A helical minibinder against 5-formyltetrahydrofolate cyclo-ligase

A tryptophan in a loop near the C-terminus is the landmark of this site on a gammaproteobacterial 5-formyltetrahydrofolate cyclo-ligase. The site also takes in an arginine-rich N-terminal helix, a glycine-rich loop and a patch of tyrosines and isoleucines. The binder has 63 residues and meets it with two helices. Every structure and binding effect described here comes from computation rather than experiment.

Target sequence: MTSRRPIRQSIRQARNALSPQEQNQAAEDLVLQCANDPYIQNAKSIAIYLSVDGEINTSLLIKWCWQQGKSVSLPVIHPFSKGHLLFLQYNQDTPLILNRYQIPEPKLDKTQVVPVNDLDIIITPLVAFDQTGNRLGMGGGYYDRTLVNWHHSQTGPMPIGIAHTCQQVELLPSESWDVPLPKIITPNRIWQW

Starting binder: HLTREEMRELLGEIQYILVIAYEMVRAAKQRSDDREEVEAYEEIMDDLDDAMEEVEKMIDRLQ

Each trial makes substitutions in the parent sequence, the best design so far, and is compared with it.

Trial 1 combines Y16R in helix 1 with E42W in helix 2, and is expected to leave affinity about the same. The binder's Y16 lies against target I77 and K82, whereas arginine only grazes H78, P79 and Y142. W42 keeps the glutamate's contact with target R12 and also reaches target D53. Neither substitution is kept.

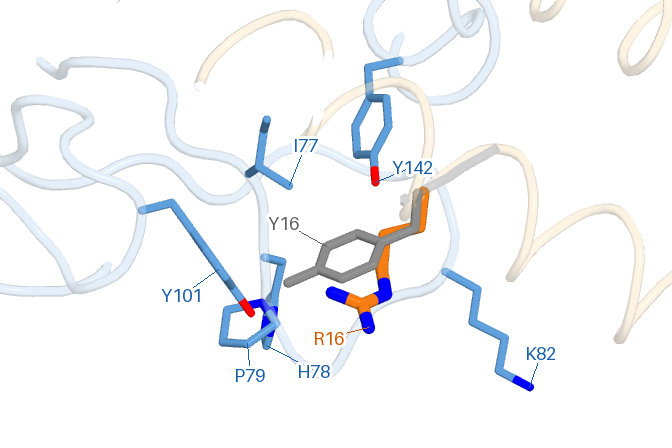
Y16R near target I77, K82 and Y142, with the old side chain gray, the new one orange and target residues blue. Only one of the repeated predictions is pictured each time, with dashes for its possible hydrogen bonds; the text follows the consensus of the predictions, so the two can differ.

In trial 2, E13A and R26E in helix 1, with D50E in helix 2, are expected to reduce affinity sharply. The variant cannot be placed reliably, so only the old contacts guide us. Binder E13 pairs with target K82, D50 with target R5, and R26 rests on target V52 and D53. Putting a carboxylate beside that aspartate is a plausible source of repulsion.

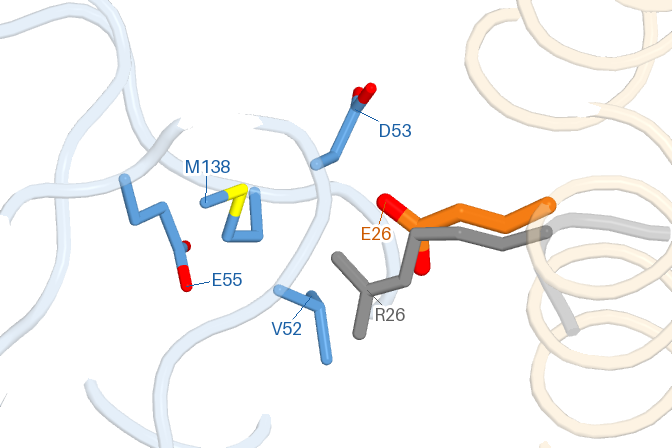
R26E beside target V52, D53 and E55.

Trial 3 makes Q30M in helix 1 and D50E, with little change in predicted affinity. Methionine settles against target D53, which the glutamine only brushes, and E50 preserves the salt bridge to target R5. D50E is therefore an unlikely cause of the previous result. The parent sequence stands.

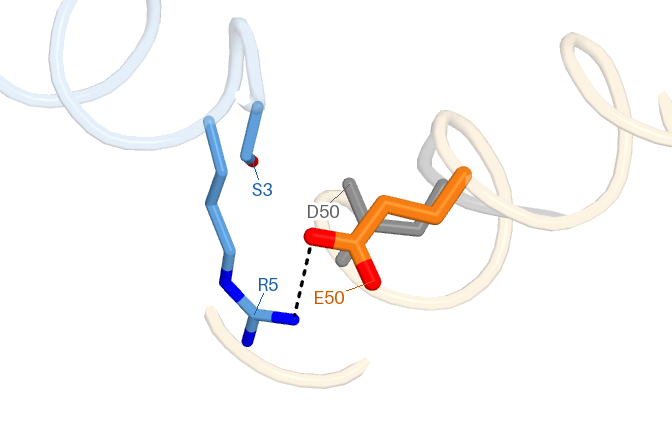
D50E next to target S3 and R5.

Trial 4 brings E23K in helix 1 together with D49Q and E53D in helix 2, and is expected to enhance affinity. K23 extends the old contact with target I103 to I77. Q49 gives up a salt bridge to target R8 but stays against it and hydrogen-bonds to the backbone of M138; an amide can donate to a carbonyl, as a carboxylate cannot. The shorter binder D53 holds R8 while letting go of R4. Binder Y22 and M52 also gain contact with target M138 and G140, suggesting a closer fit along the glycine-rich loop. No substitution can be credited alone, and all three enter the parent sequence.

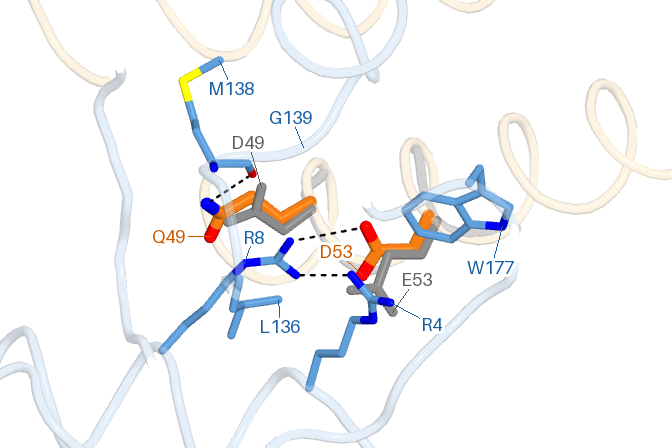
E53D and D49Q among target R4, R8, M138 and G139.

With Y16E and the helix 2 substitution E43Y, trial 5 is expected to bind about as well as the parent sequence. E16 trades contact with target I77 for a salt bridge to K82, while Y43 forfeits the bridge to target R5. Gain and loss may cancel, and neither change is retained.

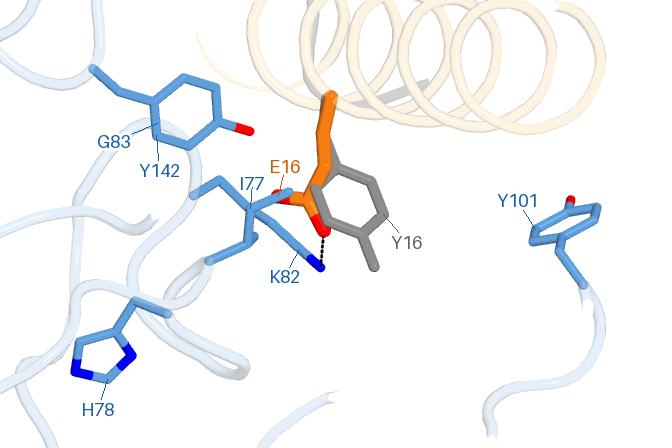
Y16E near target I77 and K82.

Trial 6 pairs R26F with M52A in helix 2, and a large reduction in affinity is expected. Phenylalanine still covers target V52 and D53, but offers the aspartate no positive charge. Alanine scarcely reaches the glycines, target G139 and G140, on which the methionine lies. Binder Y22 also leaves target M138, and E56 leaves R145 and W177 for the acidic neighbourhood of D144 and D178, so the disturbance appears to spread.

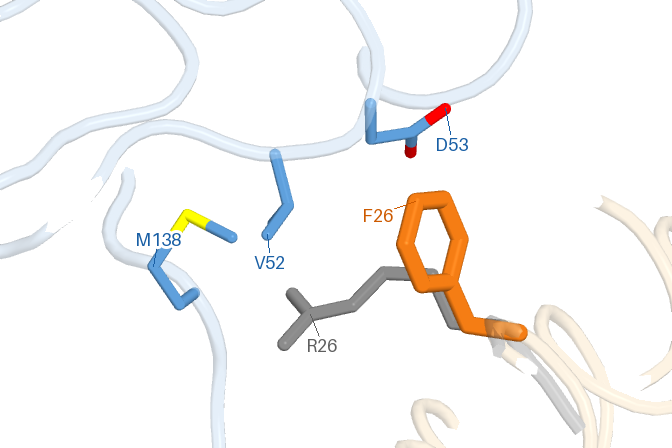
R26F with target V52, D53 and M138.

E43I, D53E and K57Y, all in helix 2, make up trial 7, which is expected to reduce affinity. Isoleucine loses the salt bridge to target R5. Yet E53 bridges to both R4 and R8, and Y57 adds a hydrogen bond to target E175 while staying on M1 and W177. Binder M52 slips off target G140, but it does so in trial 5 too, so the contacts give no clear explanation.

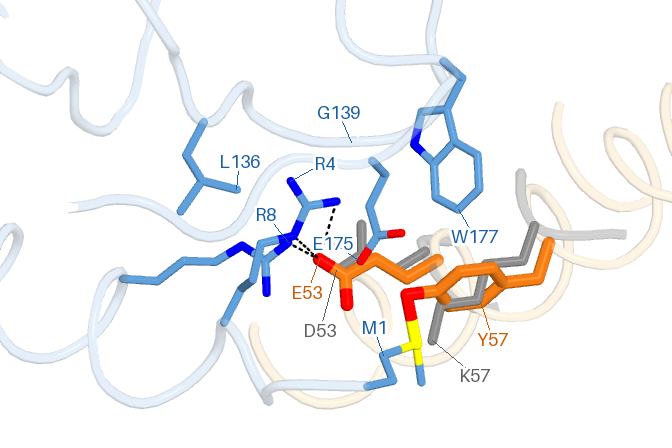
D53E and K57Y near target R4, R8, E175 and W177.

Trial 8 also confines itself to helix 2, with D46S, D53E and E56L; the expected effect is reduced affinity. Serine keeps a hydrogen bond to target Q9 but replaces the salt bridge to R12 with a hydrogen bond. Leucine lies on target G141 and W177 and cannot pair with R145 as E56 does. E53 again reaches R4, while binder Q15 and M52 come away from target G140. Lost charge pairing and a looser fit on the loop may both contribute.

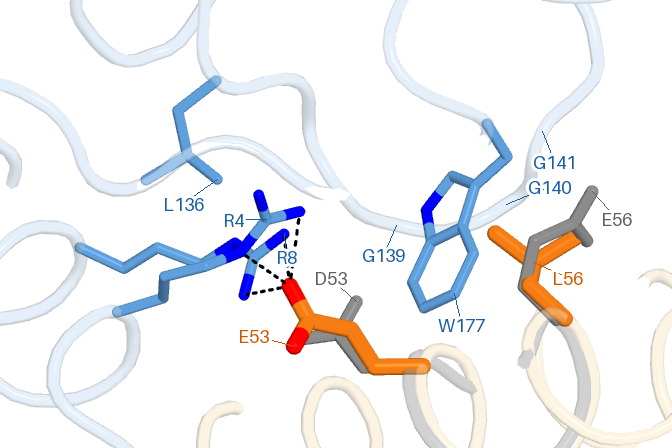
D53E and E56L with target R4, R8, G141 and W177.

For trial 9, D46K and D60S in helix 2 are expected to reduce affinity greatly. No dependable binding mode emerges. In the parent sequence, D46 sits among target R5, Q9 and R12, where a lysine would probably be repelled. D60 hydrogen-bonds to target S176 and touches W177, and the smaller serine may give up some of that.

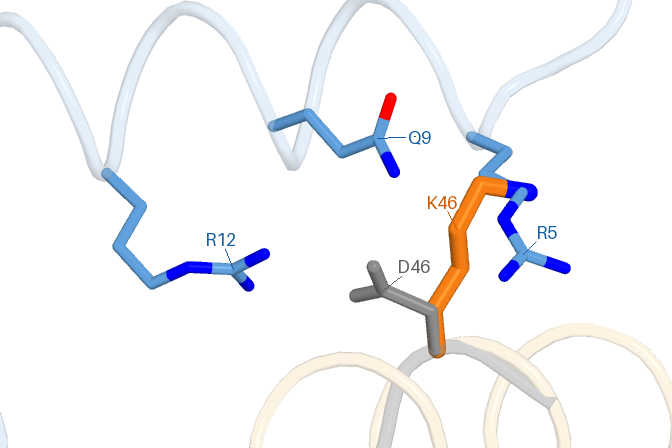
D46K, laid onto the earlier design's pose, facing target R5, Q9 and R12.

Trial 10 introduces Y22H in helix 1 and E42G, and predicted affinity falls. Histidine does not sustain the tyrosine's contact with target M138, and glycine removes the salt bridge to target R12. Since tryptophan is tolerated at binder position 42, lost bulk or glycine's poor helix propensity may matter more than charge.

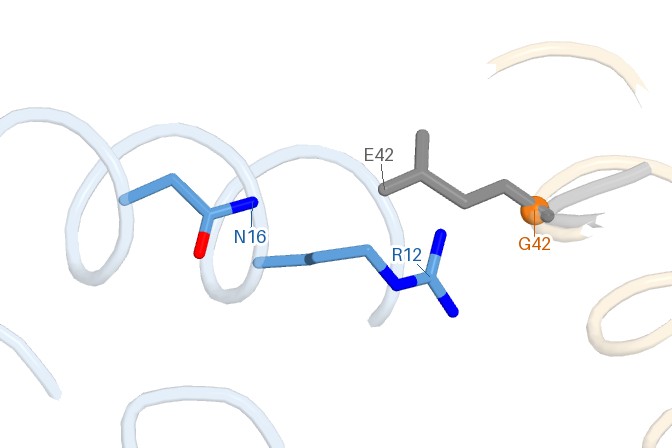
E42G beside target R12 and N16.

R26K, E42K and K57H, in trial 11, are expected to reduce affinity severely. K26 keeps target V52 but loses target D53. K42 makes no lasting contact, as one might anticipate for a cation facing target R12, and H57 retains W177 but not M1. The effects cannot be separated, though even a charge-preserving replacement fails to reproduce the contacts of binder R26.

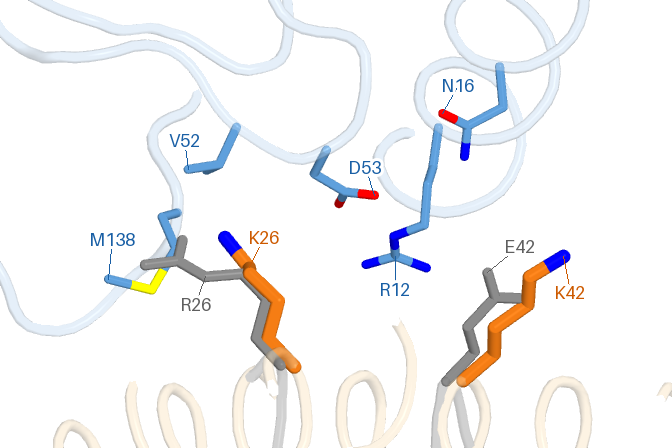
R26K and E42K with target R12, V52 and D53.

Trial 12, with D46N and D60F, leaves expected affinity essentially unchanged. Asparagine hydrogen-bonds to target R12 in place of the salt bridge and loses the bond to Q9. Phenylalanine lies against target S176 and W177 without the aspartate's hydrogen bond. Neither position seems to require an acid, but the parent sequence stays.

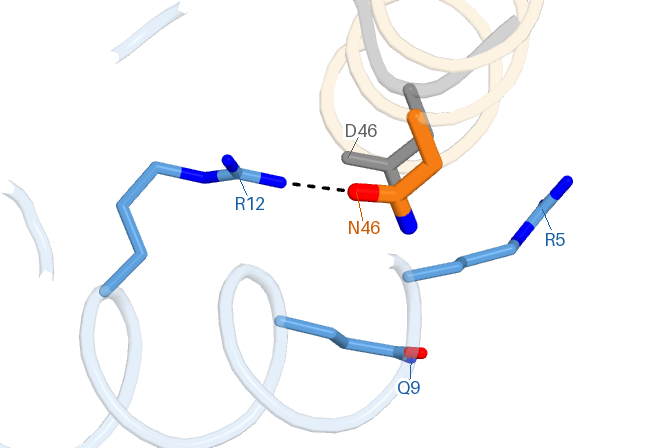
D46N near target R5, Q9 and R12.

Trial 13 joins A27Y in helix 1 to Q49M and D53E, a combination expected to reduce affinity. Tyrosine makes fuller contact with target Q102. Methionine touches target R8 and M138 but cannot make the glutamine's backbone hydrogen bond. E53 once more bridges to R4 and R8 as binder M52 leaves target G140. The longer acid may hold helix 2 slightly off the loop, although it is never tested alone.

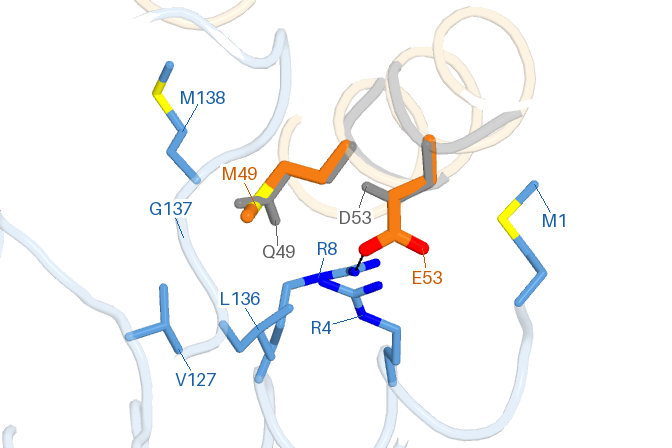
D53E and Q49M near target R4, R8 and M138.

No appreciable shift in affinity is expected from trial 14, Y16E with I20V in helix 1. This time E16 rests on target I77, without a bridge to K82, and valine largely loses the isoleucine's contact with target Y101. This patch seems forgiving, and the substitutions are set aside.

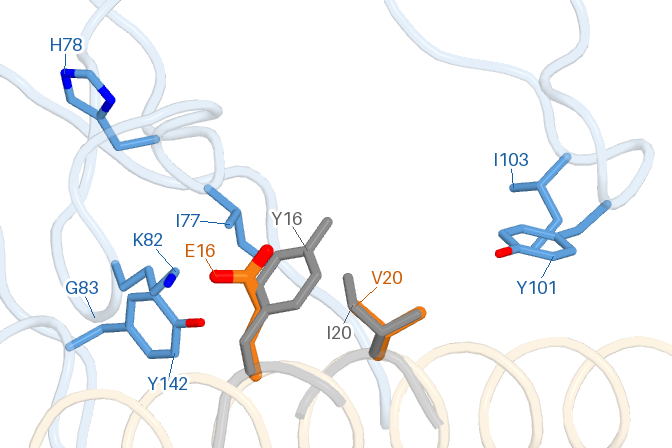
Y16E and I20V with target I77, K82 and Y101.

In trial 15, M24I in helix 1 and D46Y are expected to keep affinity roughly level. Isoleucine takes over the methionine's contact with target Y101. Tyrosine spreads across target R5, R8, Q9 and R12 and hydrogen-bonds to R12, perhaps making up in surface what it loses in charge. The parent sequence is unchanged.

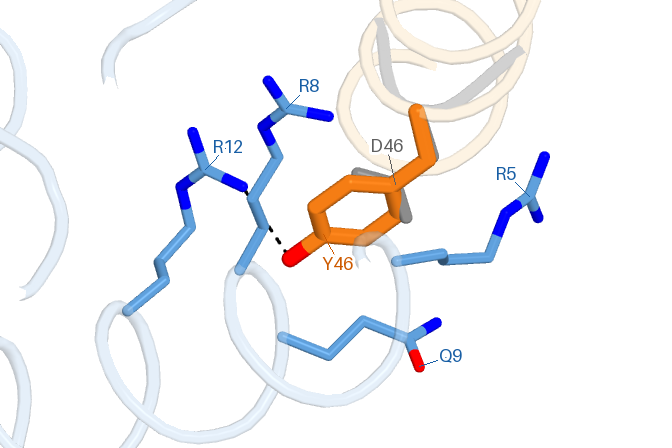
D46Y among target R5, R8, Q9 and R12.

Trial 16 makes G12L in helix 1 and D60H, which together are expected to enhance affinity. Where glycine hardly reaches target K82, leucine lies against both K82 and R145, presumably using their aliphatic stems, and it should also favor the helix. Binder E13 regains its salt bridge to K82. Histidine stays on target W177 but drops the hydrogen bond to S176. The new contacts point toward leucine, though its share is not isolated. Both substitutions are kept.

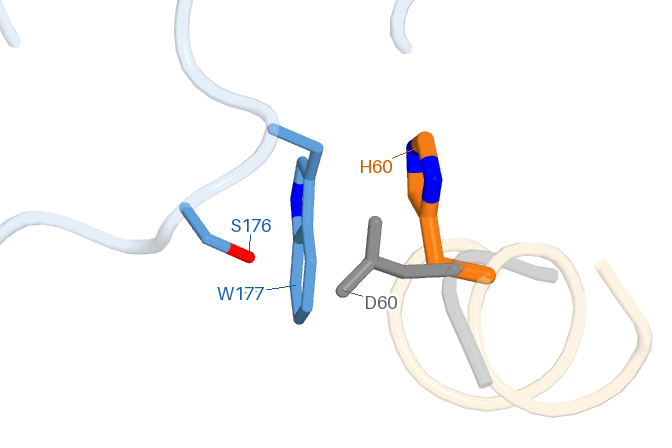
D60H beside target S176 and W177.

This is the best design of the run. It carries G12L, E23K, D49Q, E53D and D60H, has a confidently modelled interface, and is predicted to bind far better than the starting binder.

Final binder: HLTREEMRELLLEIQYILVIAYKMVRAAKQRSDDREEVEAYEEIMDDLQDAMDEVEKMIHRLQ

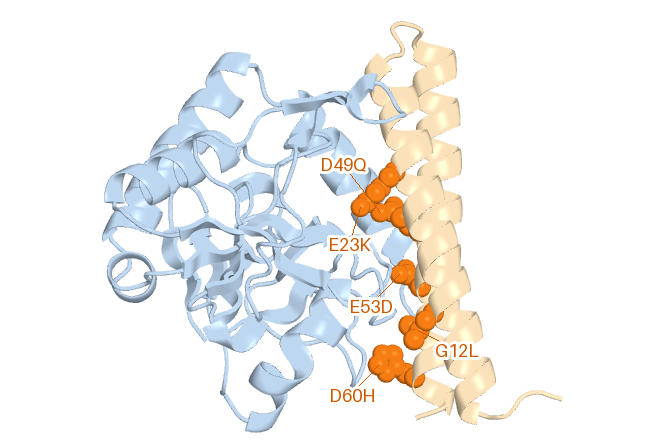
The final complex, with the target pale blue, the binder pale orange and side chains that differ from the start as orange spheres.

The predictions favor a largely acidic helix 2 against the target's arginines, with binder E42 and D46 at R12, E43, D47 and D50 at R5, and E56 at R145. At position 53 they favor aspartate, which pairs with both R4 and R8 in the final model; every trial restoring glutamate lowers predicted affinity. Positions 42 and 46 accept some neutral residues, including aromatics, but lysine and very small side chains there appear only in variants predicted to be weaker.

Along the target's glycine-rich loop, the models favor binder Y22 on M138, Q49 bonded to its backbone, and M52 across G139 and G140. They also favor keeping binder R26 against target V52 and D53, since each replacement accompanies a large predicted loss. Leucine at binder position 12 suits target K82 and R145, and a ring at position 60 is compatible with W177. Binder positions 16, 20 and 24, facing target I77 and Y101, appear to leave the most room for variation.